User: The target is a DUF4240 domain-containing protein from Weeksellaceae, possibly just one domain of it.

Target sequence: MMERKIFKDVLWETIEDYTMLLHLLPCIYNDINEKYDNNLEVAKKILLFYLENDYVSFFYENWKNPLNYIEIPKDKALKLLVETSSWENLDKDDLWVTASATKKGEHLYYSGEIMDENFKIPELFV

Starting nanobody, numbered sequentially along the chain: QVQLVESGGGLVQAGGSLRLSCAASGSFGRILKMGWYRQAPGKERELVAAINRYGLIDYADSVKGRFTISRDNAKNTVYLQMNSLKPEDTAVYYCNFIVRPPSRYGRDITEYWGKGTPVTVSS

Co-folded model of the target and the binder:
Amino acid sequence: MMERKIFKDVLWETIEDYTMLLHLLPCIYNDINEKYDNNLEVAKKILLFYLENDYVSFFYENWKNPLNYIEIPKDKALKLLVETSSWENLDKDDLWVTASATKKGEHLYYSGEIMDENFKIPELFV
Amino acid sequence: QVQLVESGGGLVQAGGSLRLSCAASGSFGRILKMGWYRQAPGKERELVAAINRYGLIDYADSVKGRFTISRDNAKNTVYLQMNSLKPEDTAVYYCNFIVRPPSRYGRDITEYWGKGTPVTVSS
Repeated sequence: MMERKIFKDVLWETIEDYTMLLHLLPCIYNDINEKYDNNLEVAKKILLFYLENDYVSFFYENWKNPLNYIEIPKDKALKLLVETSSWENLDKDDLWVTASATKKGEHLYYSGEIMDENFKIPELFV
Repeated sequence: QVQLVESGGGLVQAGGSLRLSCAASGSFGRILKMGWYRQAPGKERELVAAINRYGLIDYADSVKGRFTISRDNAKNTVYLQMNSLKPEDTAVYYCNFIVRPPSRYGRDITEYWGKGTPVTVSS
């Protein structure tokens, strides 16, 4: 049940804010109150699940102008997910990798399916 | 629809101060960026200051140390505190909001501009 709440809260951040990946870590920390290295690996597992199942898409965004964005194809988004630079707080002139829920992802959130015991999610803590 | 309401402009002596505000009203999902631009007669519109959703601020070099941008997210309002004003700061000041509309699917982002508020700095 705690794991499902973490999945739900991460999905909400991608609905609410078009979230820079680094900013997902405080959300996870608040849910599990765990030591630091675990939060990044948890975030990667959750986003991997969401990307593979088309619940989330990644975008490059210019931080000075959110109108200047480019959707990242899924195969490239999966590669960016594991790169350290995607998770760093970049200077003001750099493009950021951000995550946004798809229509399918918003439906997953608002339907309540994430909290259904029959909905399959990956294990976060092994 | 989104409407931007600007206030705080006017005539001021050099060395003086003004505080601009701009409130957004209407139907939108979330504000991604708020900012101020200005246009002097015969010149192109230029950035003065902007603040994004993460609180990162971008100032024009000509106003650094004199102007301060701030926001009140609960009121959907952006402010520009202008100190140590110079005659070259004379311009029409426009607020600018970049917003996500109420639609929650994909990146459907739009930009809104205020009508402008004149600022005149006399020597």

Model: Every structure and outcome here comes from a prediction model, and no binding has been measured.

User: The first candidate changes the binder's L to R at position 32, Y to H at 54, D to E at 58 and R to Y at 100. On the target, L32 touches Y18 and P66; Y54 touches M20, H23 and W96; D58 touches W63 and K64; and R100 touches I15, E16 and Y18. What happens?

Model: Computed binding goes down sharply, and the model finds no reliable pose. With contacts altered in all three binding loops, no single change can be blamed.

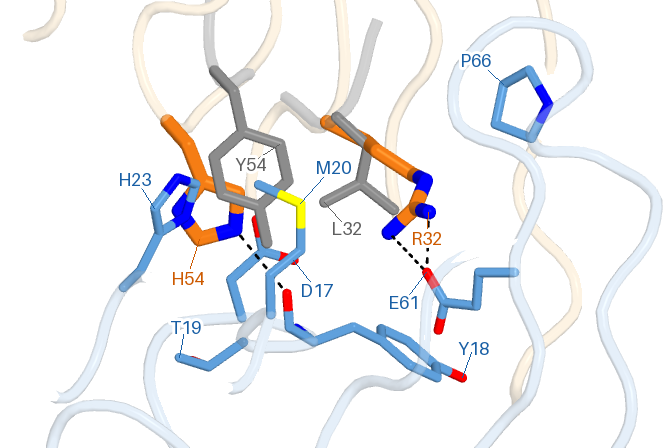
Y to H at 54 and L to R at 32 near target Y18, M20, H23 and P66, with old side chains gray, new ones orange and target residues blue. Throughout, dashed lines are the polar contacts of just the one model drawn; some don't hold up in repeat predictions, and the text doesn't count them.

User: What about Y to D at position 54, I to M at 98, R to K at 100 and Y to L at 105? Binder I98 rests on target P66 and L67, and Y105 on target K103.

Model: This is predicted to be strongly deleterious, with no clear docking. One possible cost is putting a small, charged aspartate where a ring meets target M20 and W96.

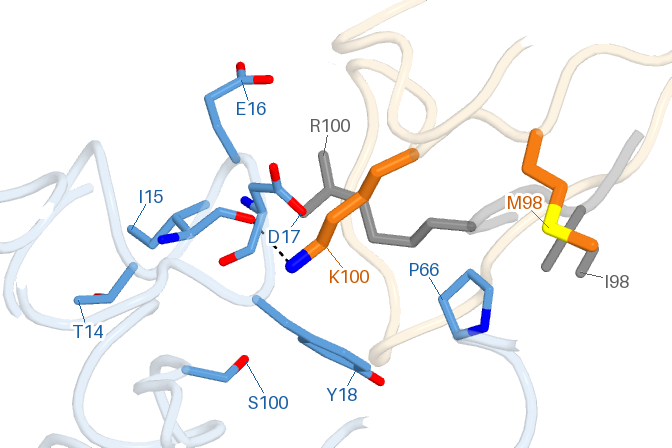
R to K at 100 and I to M at 98, with target I15, E16, Y18 and P66.

User: Suppose Y to L at position 105 comes with R to S at 53. Binder R53 forms a salt bridge with target E61 and hydrogen-bonds to the Y18 backbone.

Model: The pair is expected to hurt, and the pose becomes uncertain. Serine has neither arginine's reach nor its charge, which may explain the loss.

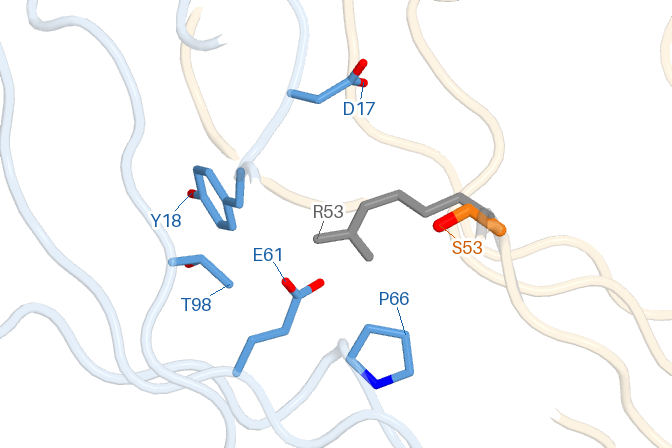
R to S at 53, with target D17, Y18 and E61.

User: Next come R to T at position 30, L to M at 32, L to I at 56 and Y to E at 105. Binder R30 pairs with target D17, and L56 lies against target W63 and W96.

Model: Together they are predicted to be neutral, so the parent sequence stays. Binder T30 hydrogen-bonds to the target's E16 backbone, I56 keeps both tryptophans, M32 makes only glancing contacts and E105 has no steady partner. Binder R107 leaves target Y18 and gains a salt bridge with E106. Position 105 seems tolerant, which points to position 53 in the previous candidate.

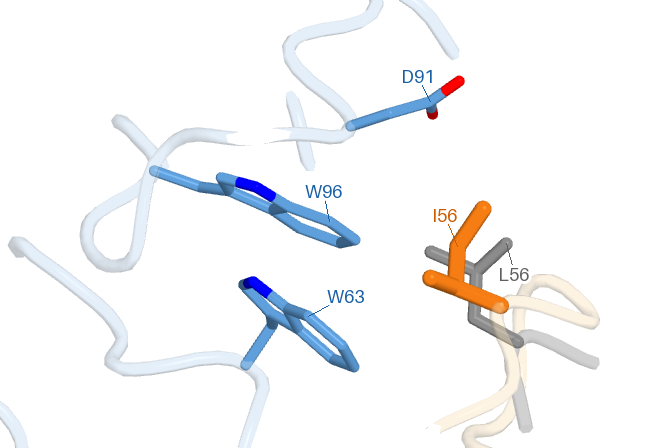
L to I at 56, with target W63 and W96.

User: How about K to R at position 33 and P to L at 101? Binder K33 touches target K64 and P66 and hydrogen-bonds to the K64 backbone, while P101 has no lasting contact.

Model: Predicted affinity is higher, and this becomes the parent sequence. Binder R33 keeps the hydrogen bond and the P66 contact, and L101 stays off the target. The contacts don't explain the gain, which could come from either change.

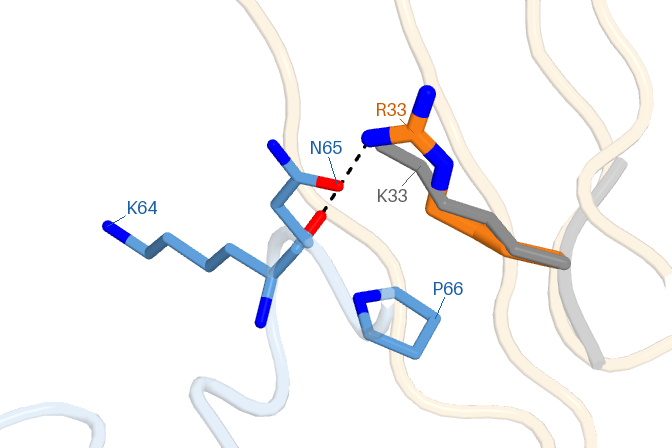
K to R at 33, with target K64, N65 and P66.

User: Now take L to S at position 56, I to Y at 98 and E to D at 111. Binder L56 covers the two target tryptophans, I98 meets target P66 and L67, and E111 touches L67.

Model: Computed binding falls a long way, with no dependable pose. Serine may leave the tryptophans uncovered, and tyrosine may crowd the target's loop.

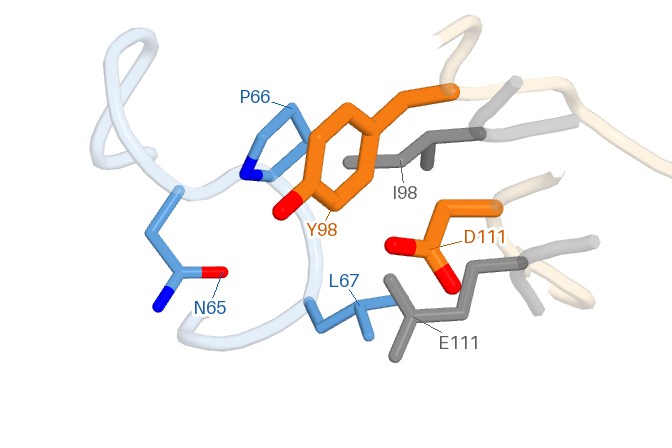
I to Y at 98 and E to D at 111, with target N65, P66 and L67.

User: And Y to F at position 54, L to V at 56, I to D at 109 and T to Q at 110? Binder Y54 hydrogen-bonds to the target's M20 backbone, I109 sits against target Y18, L67 and Y69, and T110 grazes L67.

Model: These are expected to hurt badly, and the model cannot place the binder with confidence. Aspartate at 109 is a plausible cause, since burying a charge among nonpolar groups is costly.

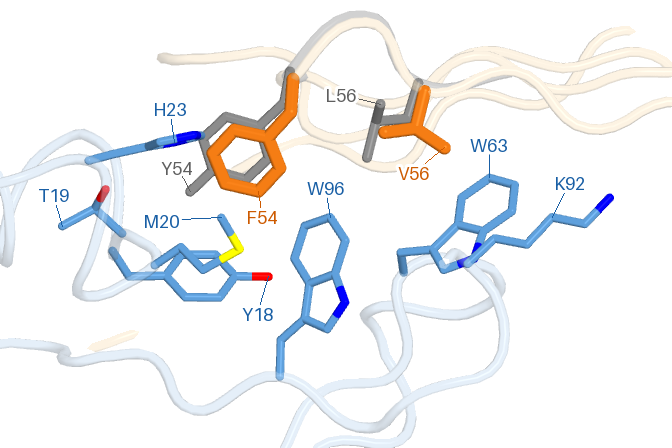
Y to F at 54 and L to V at 56, with target M20, H23, W63 and W96.

User: Another candidate combines Y to F at position 54, L to W at 56, R to D at 107 and I to M at 109. In this parent sequence, R107 hydrogen-bonds to target S100 and the T14 and I15 backbones, and pairs with target E106.

Model: Predicted affinity is lower. Binder D107 has no stable contact, and F54 retains target M20 and H23 but loses W96 and the hydrogen bond. Binder W56 adds target K92, M109 adds P66, and R100 gains a bond to the I15 backbone. These additions apparently cannot offset the lost contacts.

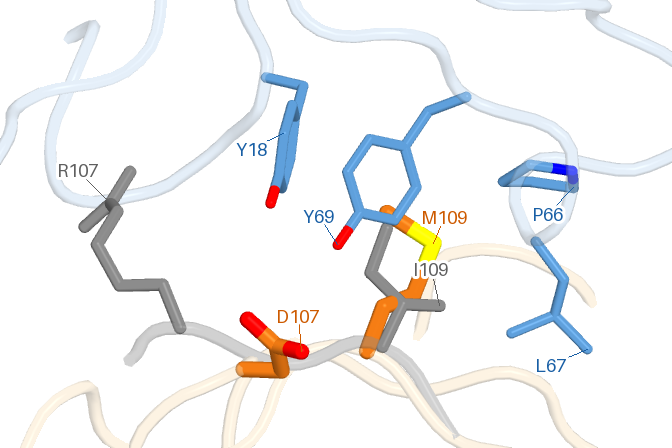
R to D at 107 and I to M at 109 with target Y18, P66, L67 and Y69, the old binder laid onto the new pose.

User: What of N to F at position 52 with Y to Q at 54? Binder N52 now only brushes target W63 and W96, while Y54 lies on M20, H23 and W96.

Model: The combination is predicted to be highly deleterious, leaving the pose unresolved. Glutamine gives up the ring's broad surface, and phenylalanine may not fit at 52.

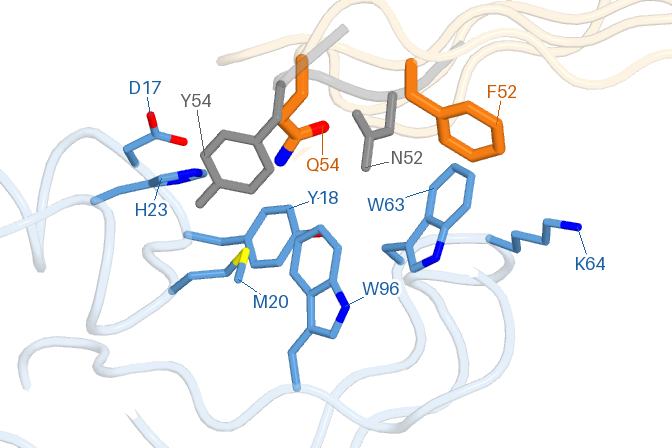
Y to Q at 54 and N to F at 52, with target M20, H23, W63 and W96.

User: Consider R to L at position 100, S to H at 103 and R to G at 104. Binder R100 now touches target Y18 and hydrogen-bonds to target S100, S103 skims target E106, and R104 has no steady partner.

Model: Computed binding goes up, and all three join the parent sequence. Binder H103 rests on target I15 and hydrogen-bonds to target Y110. Binder L100 lightly touches target E16, D17 and Y18, G104 brushes E106, and Y54 loses its M20 hydrogen bond. The new histidine contacts or a more flexible loop may be responsible.

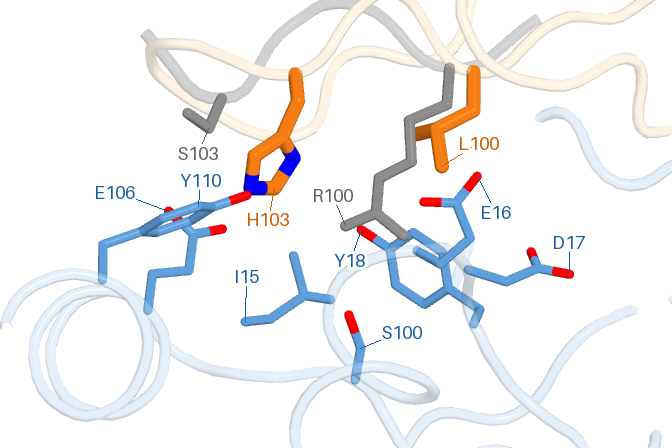
R to L at 100 and S to H at 103, with target I15, E16, Y18 and Y110.

User: What do R to G at position 33 and N to T at 52 do? Binder R33 holds the target's K64 backbone and P66, and N52 sits at the edge of W63 and W96.

Model: Predicted affinity is far lower, and no convincing complex emerges. Glycine has no side chain to reach that target loop, though threonine could also contribute.

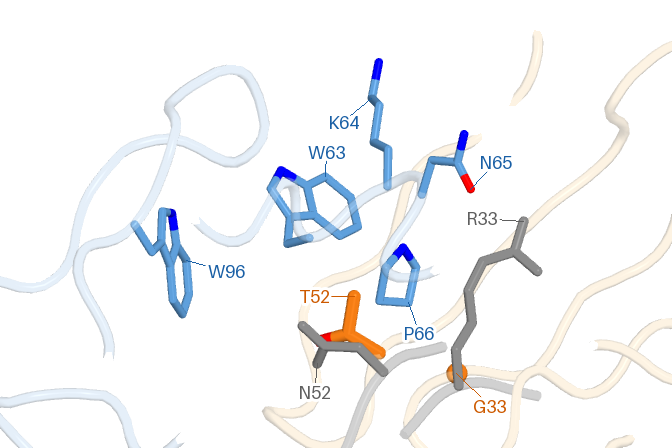
R to G at 33 and N to T at 52, with target W63, K64, P66 and W96.

User: Then R to K at position 33, with Y to R at 54? Binder R33 contacts target K64 and P66, and Y54 currently touches H23 and W96.

Model: They are expected to hurt severely, and the docking is unclear. The starting design accommodates lysine at 33, so the charged replacement for Y54 is the likelier cause.

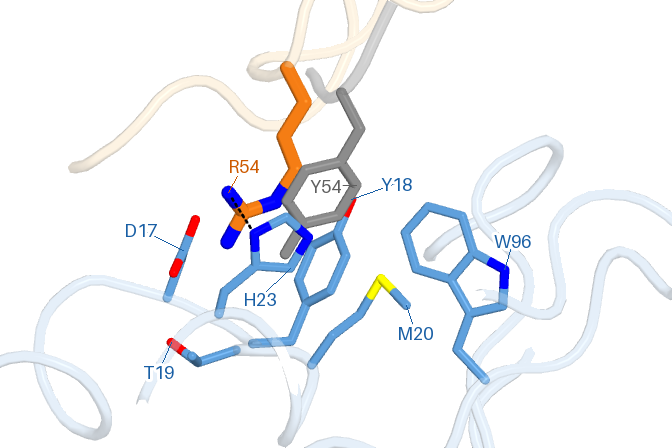
Y to R at 54, with target M20, H23 and W96.

User: What about G to S at position 29, R to K at 30, L to F at 56 and P to S at 102? Binder R30 pairs with target D17 and L56 touches W63 and W96, while G29 and P102 make no regular contact.

Model: The set is predicted to be beneficial and forms the new parent sequence. Binder K30 makes salt bridges with both target E16 and D17, F56 adds N89, and neither serine engages the target. Binder Y54 regains its M20 hydrogen bond and H103 meets target E16. Binder G104 bonds backbone to backbone with target I15, though R107 no longer packs there. Better pairing with the acidic patch may contribute.

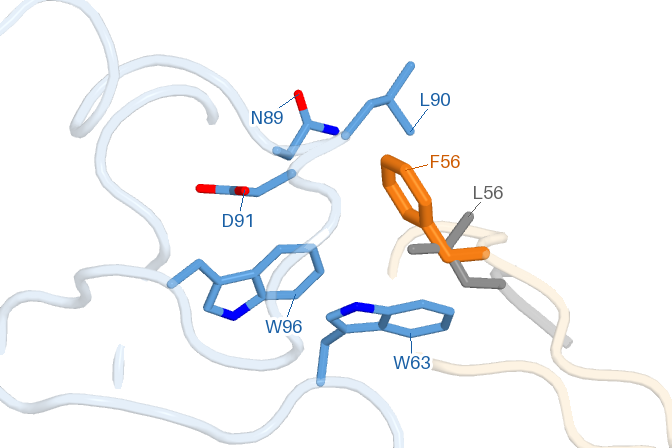
L to F at 56, with target W63, N89 and W96.

User: Next are R to L at position 33, F to H at 56 and L to P at 100. Binder R33 bonds to the target's K64 backbone, F56 touches W63, N89 and W96, and L100 now rests on D17.

Model: Computed binding goes down. Binder L33 touches target K64 and P66 but cannot make the side-chain hydrogen bond, H56 loses N89, and P100 shifts to Y18. Binder K30 loses its E16 salt bridge, and H103 trades target W12 for Y110. The missing polar links may matter most.

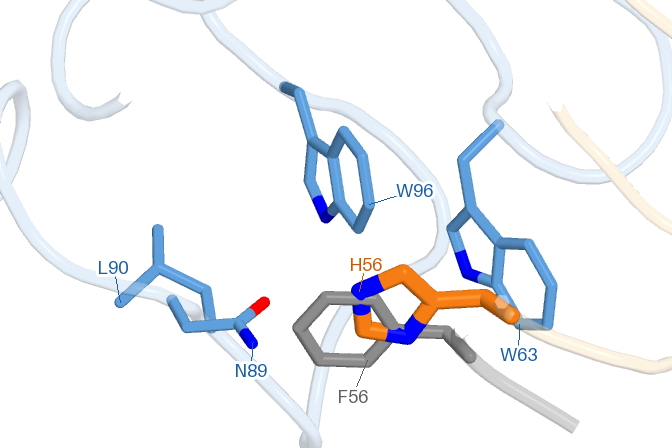
F to H at 56, with target W63, N89 and W96.

User: And R to Q at position 33, R to W at 107 and E to Y at 111? Binder R33 meets target K64 and P66, R107 hydrogen-bonds to target T14, I15 and S100, and E111 touches L67.

Model: A large drop in affinity is predicted, without a trustworthy pose. Tryptophan probably cannot reproduce the several hydrogen bonds of R107, although the other changes may share the blame.

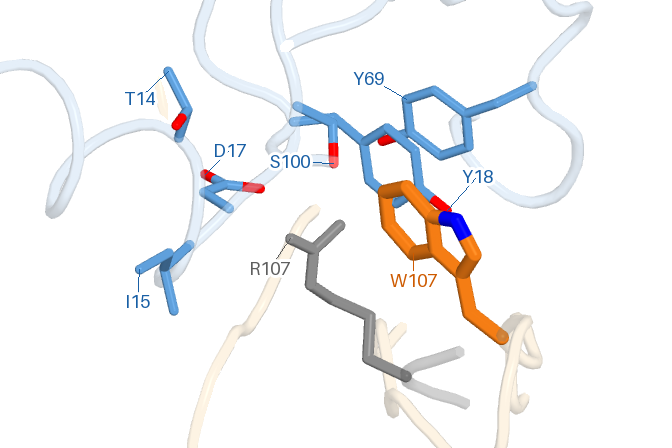
R to W at 107 with target T14, I15, D17, Y18 and S100, the variant laid onto the earlier design's pose.

User: How do F to L at position 56, H to S at 103 and T to D at 110 fare? Binder F56 touches target W63, N89 and W96, H103 touches W12 and E16, and T110 grazes L67.

Model: Computed binding is essentially unchanged, and the parent sequence stands. Binder L56 keeps both tryptophans, S103 skims target I15 and E16, and D110 still grazes L67. Binder K30 and L100 stop packing against target D17, and D58 against W63. Neither ring, at 56 or 103, appears essential.

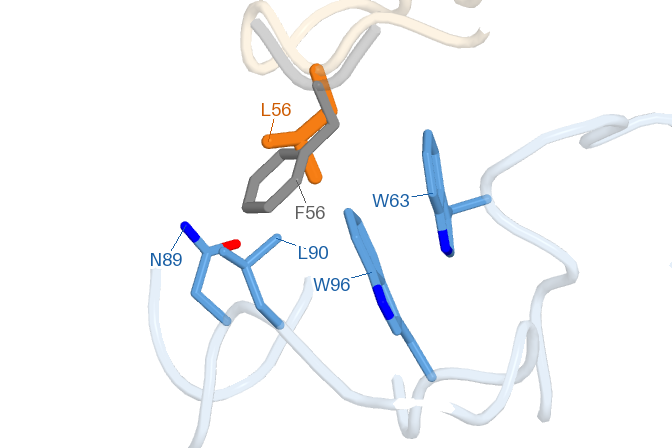
F to L at 56, with target W63, N89 and W96.

User: What about K to P at position 30 and T to V at 110? Binder K30 pairs with target E16 and D17, and T110 just reaches L67.

Model: The pair is predicted to be deleterious. Binder P30 touches target D17 without a salt bridge, and V110 loses contact. Binder H103 and G104 lose their links to target W12, E16 and I15, while L100 gains Y18 and R107 bonds to the target's A101 backbone. Since threonine at 30 appears in a neutral candidate, proline's rigidity and inability to donate hydrogen bonds may matter beyond the lost charge.

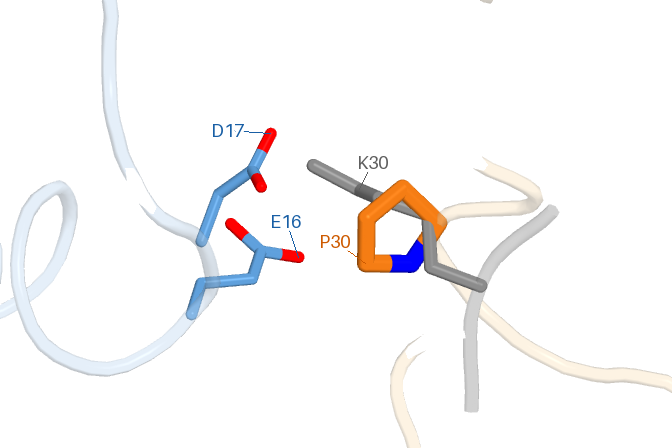
K to P at 30, with target E16 and D17.

User: Which design is best overall, and what does this target want?

Model: The best is the current parent sequence: QVQLVESGGGLVQAGGSLRLSCAASGSFSKILRMGWYRQAPGKERELVAAINRYGFIDYADSVKGRFTISRDNAKNTVYLQMNSLKPEDTAVYYCNFIVLLSHGYGRDITEYWGKGTPVTVSS

It carries S29, K30, R33, F56, L100, L101, S102, H103 and G104. Its predicted affinity is far higher than the starting design's, though the modelled interface is only moderately certain.

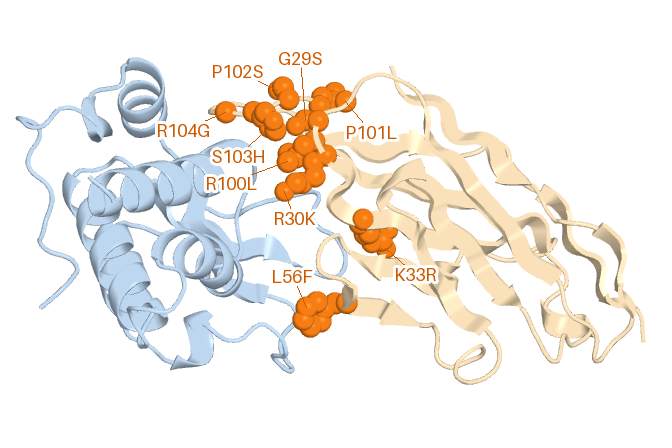
The whole final complex, with the target pale blue, the binder pale orange and side chains that differ from the start as orange spheres.

The predictions favor long, positive binder side chains that donate hydrogen bonds: K30 by target E16 and D17, R53 by D17 and E61, R33 at the K64 backbone, and R107 at T14, I15 and S100. They also favor tyrosine at 54 against target M20, H23 and W96, a nonpolar residue such as phenylalanine or leucine at 56 against W63 and W96, and isoleucines at 98 and 109 on the patch formed by target Y18, P66, L67 and Y69. Binder positions 103, 105 and 110 look more forgiving.

They disfavor replacing binder Y54, R53 or R107, removing the positive side chain at 33, putting proline at 30, and placing small polar or acidic residues on the nonpolar patches. Because every candidate combines changes, these preferences are inferences.